The target is a bacterial PPM-type phosphatase domain-containing protein.

Target sequence: MRLSAAHLTRPKVGEVENGDGVLVRREGPYTLLAVVDALGHGPAAAQASAEALRCLGQVALSSSVASVAEALHVALKHGRGAAAMLAVFDGHTLHCAGVGNVELRTVGTRVPVLPTPGILGQSFRTLRTLSTPLVVGDRVALFSDGLSFRVDLEQVRTQSPDMACAFLLERFGRTTDDATVLVADVEPS

Starting minibinder sequence: MKKKEFKKFLKKGLKEDDLKELEEMLEQFIEDFKYMKKKGLSGEELKNFVKKFIRELKRFIKYIEEQ

All structures and binding outcomes here are computed from models of the complex, and none is measured.

Is it true that the binder replacements Met25Phe + Gln28Glu would leave predicted binding unaffected?

Result: No, predicted binding drops sharply, and the model cannot place the binder reliably. Both positions lie in helix 2. Met25 only grazes the target's Pro117, whereas Gln28 rests against the target's Pro117 and Gly118 and hydrogen-bonds to its Ser123 and Arg125. Glutamate cannot donate hydrogen bonds as glutamine does, and phenylalanine adds bulk, so either could be responsible. The starting design remains the current lead.

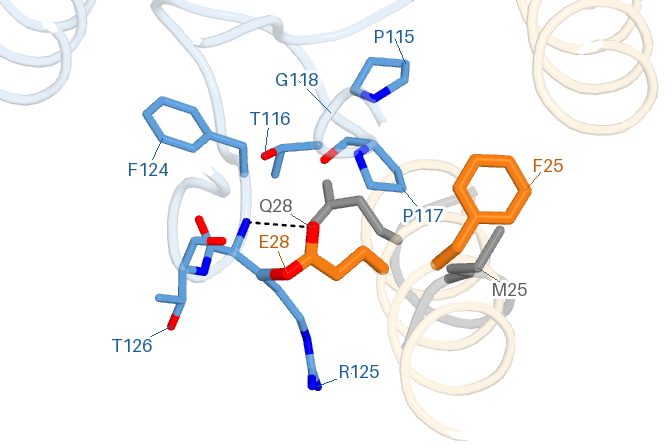
Gln28Glu + Met25Phe near the target's Pro117, Gly118 and Arg125, with old side chains gray, new ones orange and target residues blue. Only one of the repeated predictions is pictured each time, with dashes for its possible hydrogen bonds; the text counts only contacts that most of the models share.

Should we expect Phe60Tyr + Lys62Arg to leave binding intact, or change it?

Result: Change it, much for the better in the prediction. Neither original helix 3 residue has a lasting contact. Tyr60 now lies against the target's Leu114, and Arg62 hydrogen-bonds to the backbone of the target's Phe149, despite approaching its positively charged Arg105. Engaging this side of the helix may explain the gain, though contacts also rearrange elsewhere. Both replacements enter the current lead.

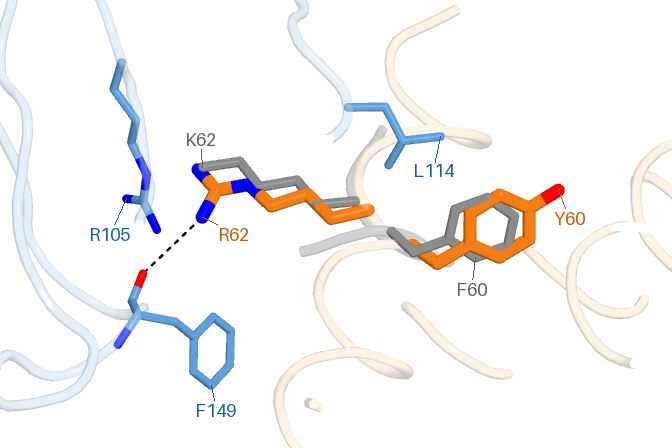
Lys62Arg + Phe60Tyr with the target's Arg105, Leu114 and Phe149, the old binder superimposed on the new pose.

Does the Met25Gln + Arg59Met candidate hold on to the target more tightly?

Result: Seemingly not; its modelled grip loosens greatly. Gln25 touches the target's Pro117 more fully than methionine does. In helix 3, Arg59 meets the target's Glu103 and Pro115, while Met59 keeps only Pro115. Farther away, binder residues 41, 44 and 45 lose contacts. The pair leaves the cause unresolved, and the current lead stands.

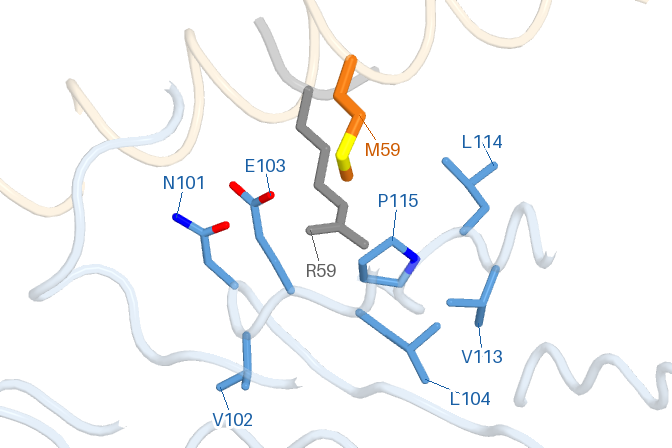
Arg59Met near the target's Asn101, Glu103 and Pro115.

Does the Glu24Asn + Glu27Val candidate enhance binding?

Result: No, it reduces predicted binding. Both helix 2 positions face the target's Arg125. Asn24 makes closer contact with it than Glu24 does, but Val27 merely brushes it where Glu27 forms a salt bridge. Removing both negative charges beside an arginine may be the cost, although salt bridges elsewhere change too. Neither replacement is kept.

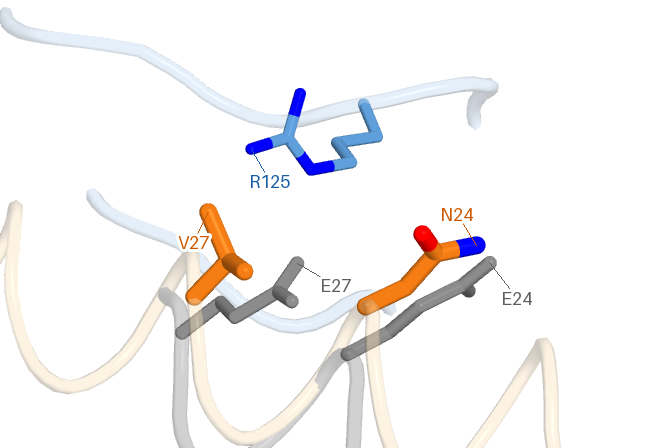
Glu24Asn + Glu27Val beside the target's Arg125.

Would you judge Lys2Arg + Glu27Asp to damage binding?

Result: It doesn't; predicted binding is stable. Binder position 2, in a loop, stays clear of the target with either residue. The shorter Asp27 keeps its charge but loses the salt bridge to the target's Arg125, suggesting that this bridge is dispensable. The current lead is unchanged.

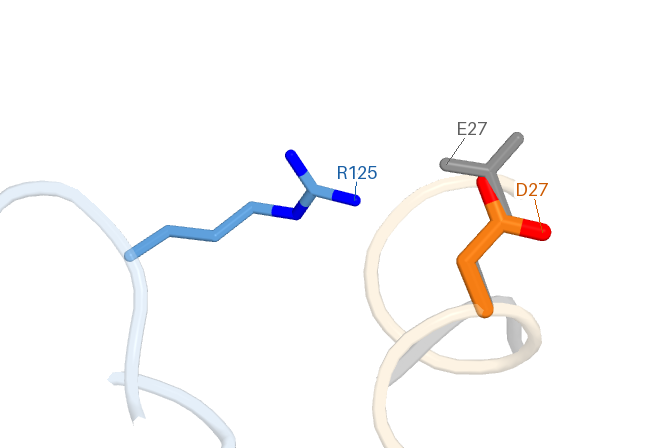
Glu27Asp beside the target's Arg125.

Is it true that Glu56Leu + Arg62Lys would leave binding unaffected?

Result: Yes, essentially unaffected in the prediction, though the binder shifts its pose. In helix 3, Glu56 skims the target's Asn101 and Pro117, and Leu56 settles against Pro117. Returning to Lys62 gives up the hydrogen bond to the target's Phe149. Either the new contacts compensate, or Arg62 contributes little to the earlier gain. The current lead keeps Glu56 and Arg62.

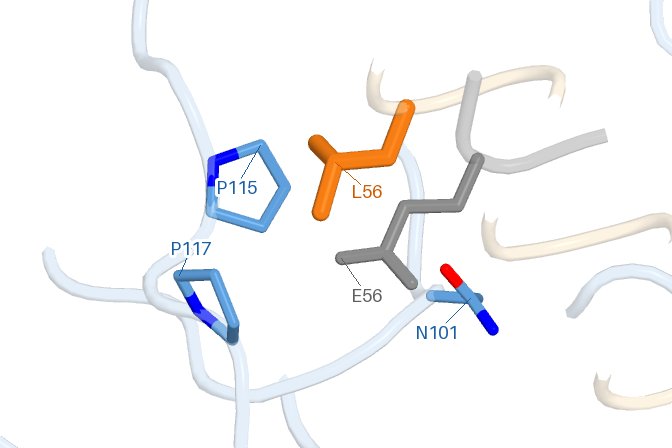
Glu56Leu near the target's Asn101, Pro115 and Pro117.

Should we expect Lys52Met + Glu56Pro to leave binding intact, or change it?

Result: Change it, much for the worse, with no dependable complex predicted. Lys52, in helix 3, forms salt bridges with the target's Asp37 and Asp177 and touches its Asp145 and Asn101. Methionine offers that acidic cluster no charge. Glu56 has little contact to lose, but proline can disrupt a helix, so either replacement could explain the loss. Both are discarded.

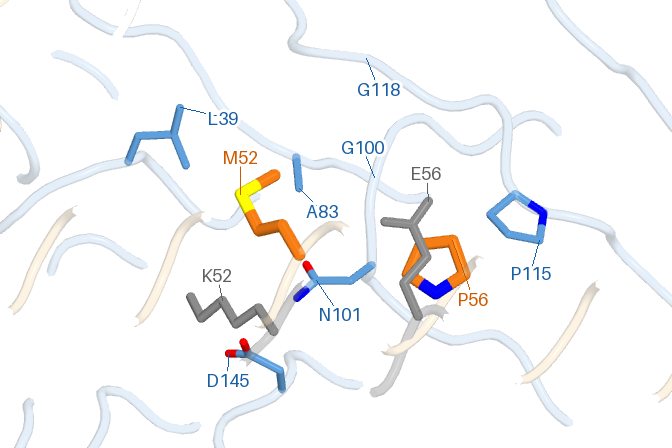
Lys52Met + Glu56Pro near the target's Gly100, Asn101 and Asp145.

Does the Glu44Asp + Arg59Met candidate hold on to the target more tightly?

Result: Seemingly yes, its predicted grip tightens. Asp44, in helix 3, gives up glutamate's salt bridge to the target's Lys12. Met59 retains arginine's contacts with the target's Glu103 and Pro115 and adds Asn101 and Phe149, so a flexible nonpolar chain appears to fit here. Since Arg59Met fares badly alongside Met25Gln, its partner evidently matters, which casts suspicion on Gln25. Asp44 and Met59 join the current lead.

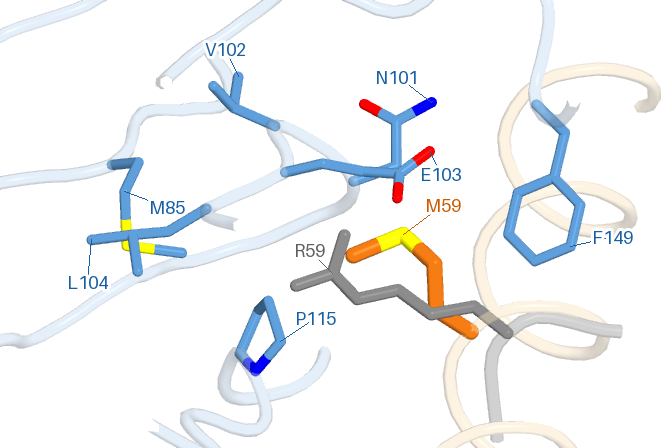
Arg59Met among the target's Asn101, Glu103, Pro115 and Phe149.

Does the Glu56Gly + Tyr63Phe candidate enhance binding?

Result: No, predicted binding is about the same. Gly56 surrenders most of the contact Glu56 now has with the target's Gly100 and Asn101. Farther along helix 3, Phe63 covers the target's Pro112 and Leu114 just as tyrosine does, so the hydroxyl seems unnecessary on this nonpolar patch. The current lead stays.

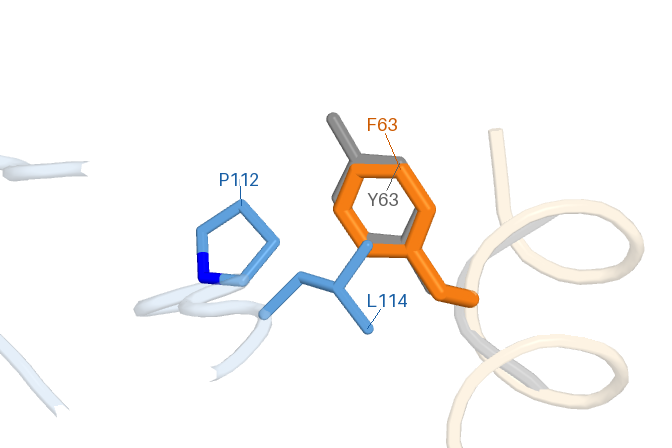
Tyr63Phe beside the target's Pro112 and Leu114.

Would you judge Gln28Leu + Glu66Arg to damage binding?

Result: It does; predicted binding suffers badly, and the binder's position becomes uncertain. Leucine cannot reproduce Gln28's hydrogen bonds to the target's Ser123 and Arg125. In helix 3, Glu66 has a backbone hydrogen bond with the target's Arg110, which an incoming arginine might repel. Both explanations are plausible, and the candidate is dropped.

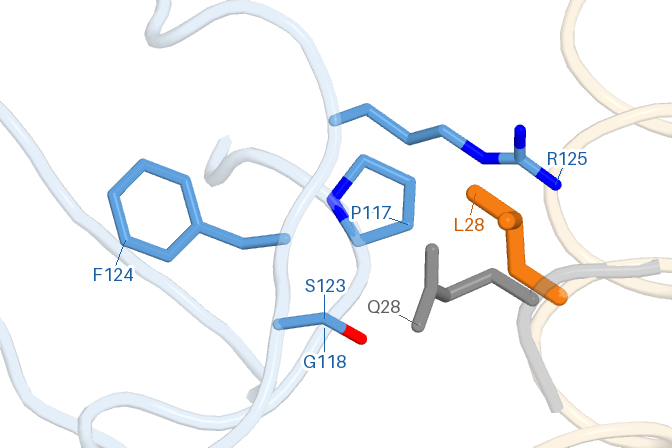
Gln28Leu near the target's Pro117, Ser123 and Arg125, with the variant superimposed on the earlier pose.

Is it true that Leu41Met + Tyr63Met would leave binding unaffected?

Result: No, predicted binding falls steeply. In the binder's loop between helices 2 and 3, Met41 keeps leucine's contact with the target's Arg80 and adds its Leu39. Met63 still reaches the target's Pro112 and Leu114, while binder residues 24 and 66 lose backbone hydrogen bonds. These contacts hardly explain so large a fall, though position 63 may need a ring, given that phenylalanine is tolerated. Neither replacement is kept.

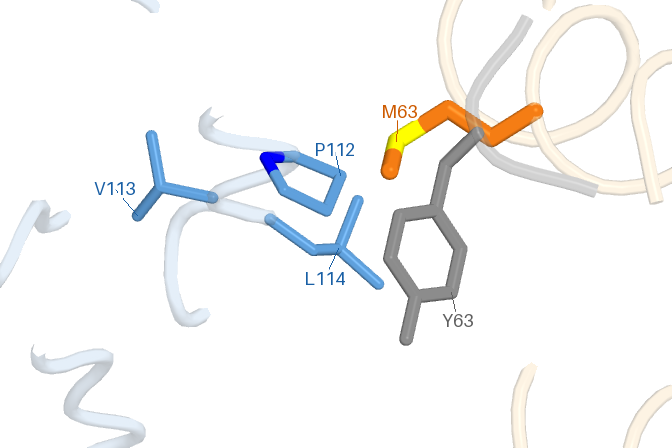
Tyr63Met beside the target's Pro112, Val113 and Leu114.

Should we expect Phe49Thr + Glu66Gln to leave binding intact, or change it?

Result: Leave it intact, according to the model. In helix 3, Thr49 loses phenylalanine's contacts with the target's Leu39 and Ile119, although the binder's Met36 now reaches Ile119 and may compensate. Gln66 trades the backbone hydrogen bond to the target's Arg110 for faint contact with Arg110 and Pro112. Neither original residue looks essential, but the current lead retains both.

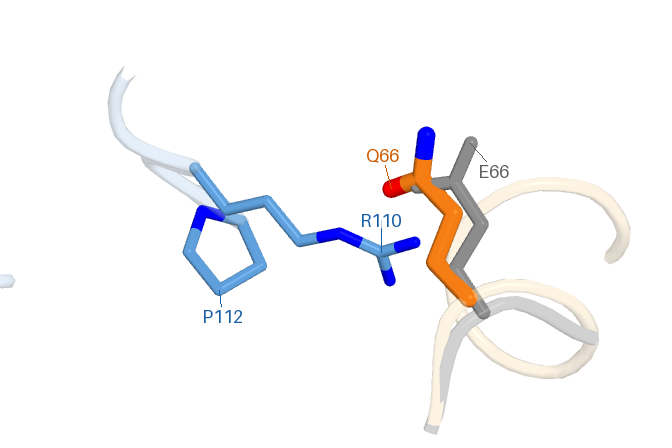
Glu66Gln near the target's Arg110 and Pro112.

Does the Gln28Leu + Lys52Glu candidate hold on to the target more tightly?

Result: Seemingly not; its predicted grip loosens drastically, and no trustworthy arrangement emerges. Leu28 again removes the hydrogen-bonding amide. Glu52 brings a negative charge where lysine pairs with the target's Asp37 and Asp145, so repulsion is likely. Both positions look sensitive, though neither is changed alone. The current lead stands.

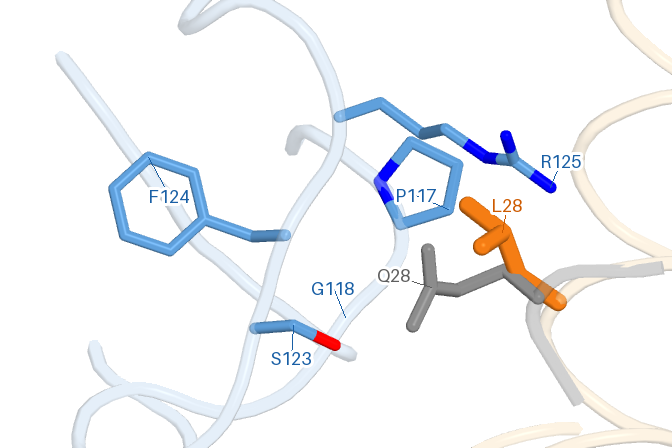
Gln28Leu near the target's Gly118, Ser123 and Arg125, with the variant superimposed on the earlier pose.

Does the Leu41Phe + Lys58Met candidate enhance binding?

Result: Yes, it enhances predicted binding. Where Leu41 touches only the target's Arg80, Phe41 spreads across its Leu39, Gly40 and Arg80. In helix 3, Met58 lies against the target's Phe149 as lysine does, but without a charge. Broader coverage by the ring and a more nonpolar neighbor for Phe149 could each help. Both pass into the current lead.

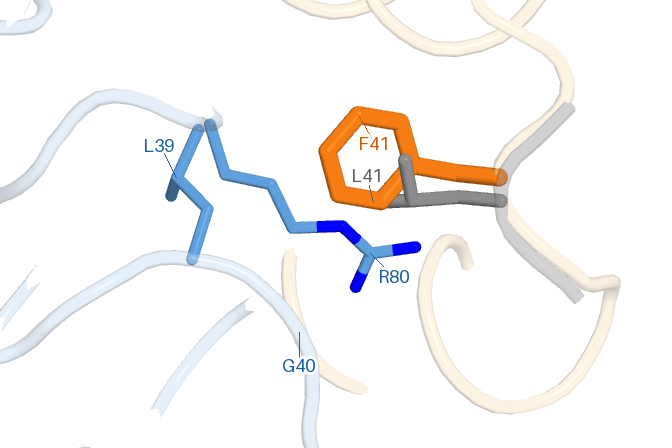
Leu41Phe beside the target's Leu39, Gly40 and Arg80.

Would you judge Glu31Lys + Lys39Met to damage binding?

Result: It doesn't; predicted binding holds steady. In helix 2, Glu31 has only glancing contact with the target's Arg125, and Lys31 hydrogen-bonds to its Ser123 instead. Binder position 39 makes no lasting contact with either side chain, and binder residues 41 and 45 lose some contact. The new hydrogen bond brings no net gain, so the current lead stays.

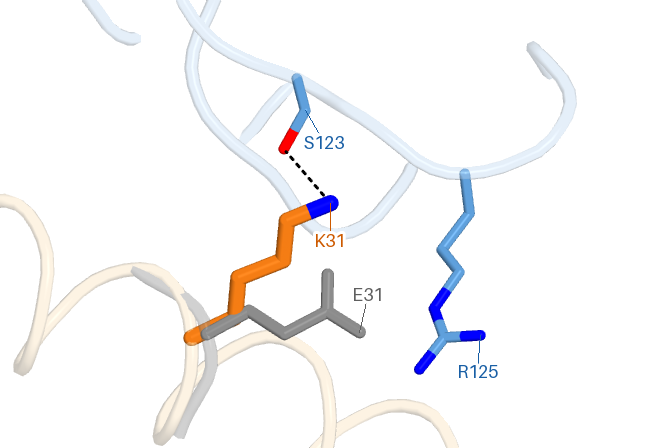
Glu31Lys near the target's Ser123 and Arg125.

Is it true that Glu31Lys + Glu56Val would leave binding unaffected?

Result: Yes, the prediction is essentially unchanged. This time Lys31 only skims the target's Ser123. Val56 keeps glutamate's contact with the target's Asn101 but not Gly100. The binder's Gln28 also loses its hydrogen bond to the target's Arg125 as contacts form elsewhere, so that particular bond may be expendable. Neither replacement is adopted.

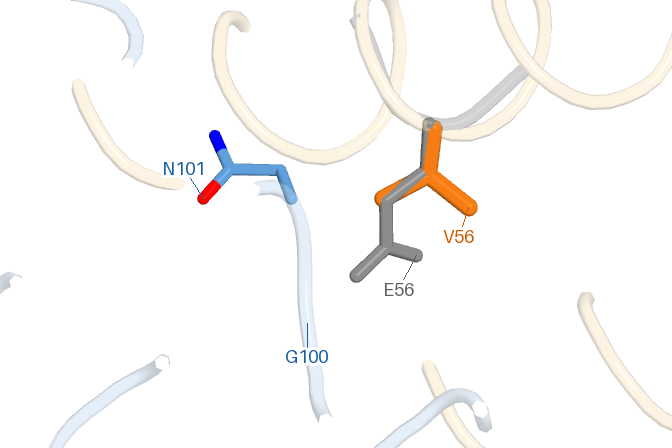
Glu56Val beside the target's Gly100 and Asn101.

Should we expect Glu24Leu + Phe49Gln to leave binding intact, or change it?

Result: Leave it intact, in the prediction. Leu24 leans against the target's Arg125 in place of a backbone hydrogen bond. Gln49 loses the target's Ile119 and scarcely reaches its Leu39. As with threonine, giving up the ring at position 49 appears to cost little. The current lead is unchanged.

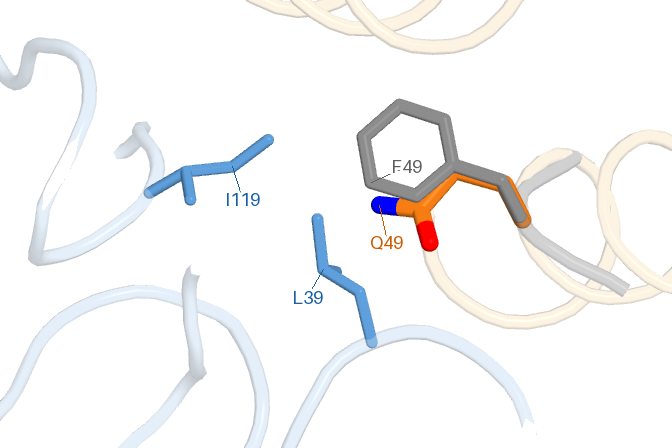
Phe49Gln near the target's Leu39 and Ile119.

Does the Arg55Met + Glu56Ser candidate hold on to the target more tightly?

Result: Seemingly not; its modelled grip loosens. Arg55, in helix 3, sits near the target's positive Arg174, yet forms a salt bridge with its Glu103, hydrogen-bonds to the Leu147 backbone and touches Asn101, Asp145 and Phe149. Met55 keeps only Phe149, and Ser56 just brushes the target's Gly100 and Asn101. Because even glycine is tolerated at 56, losing the arginine is the likelier cause. Both replacements are discarded.

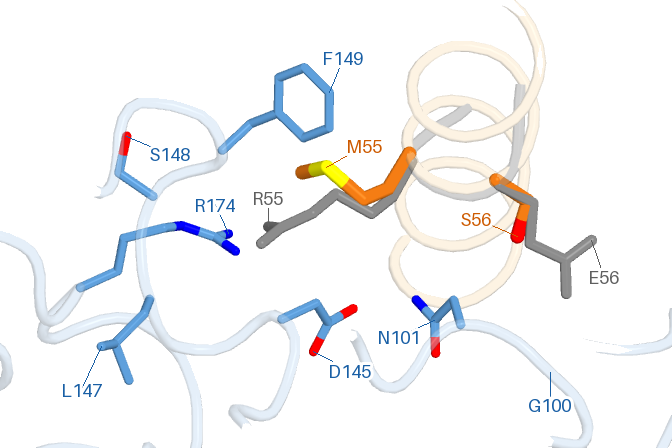
Arg55Met + Glu56Ser near the target's Asn101, Asp145, Leu147, Phe149 and Arg174.

The best design overall is the Leu41Phe + Lys58Met candidate, which also carries Glu44Asp, Arg59Met, Phe60Tyr and Lys62Arg. It is predicted to bind far better than the start, with a confidently modelled interface.

Final sequence: MKKKEFKKFLKKGLKEDDLKELEEMLEQFIEDFKYMKKKGFSGDELKNFVKKFIRELMMYIRYIEEQ

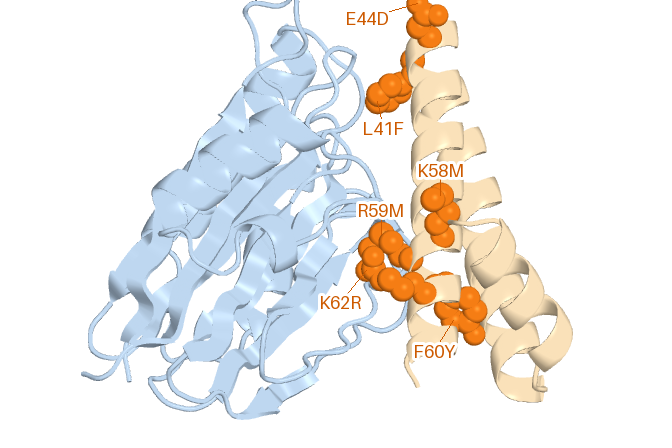
The whole final complex, with the target pale blue, the binder pale orange and side chains that differ from the start as orange spheres.

The predictions favor a polar core on the binder: Lys52 facing the target's Asp37 and Asp145, Arg55 reaching its Glu103 and Leu147 backbone, and the Gln28 amide beside its Pro117, Gly118, Ser123 and Arg125. Every candidate that replaces one of these loses ground, though always with a second replacement present.

Around that core, the predictions favor nonpolar and aromatic coverage: Phe41 over the target's Leu39, Gly40 and Arg80, Met58 against its Phe149, Met59 against its Pro115, Tyr60 on its Leu114, and tyrosine or phenylalanine at 63 over its Pro112 and Leu114. Arg62 accompanies the largest predicted gain but may be replaceable. Binder positions 31 and 49 accept very different side chains, as does 56 with leucine, glycine or valine.

The predictions argue against neutralizing or reversing the charge at binder position 52 and against removing Arg55 or Gln28. More tentatively, they discourage replacing Met25, losing the ring at 63, putting proline at 56 or arginine at 66, and removing both acids at 24 and 27 beside the target's Arg125.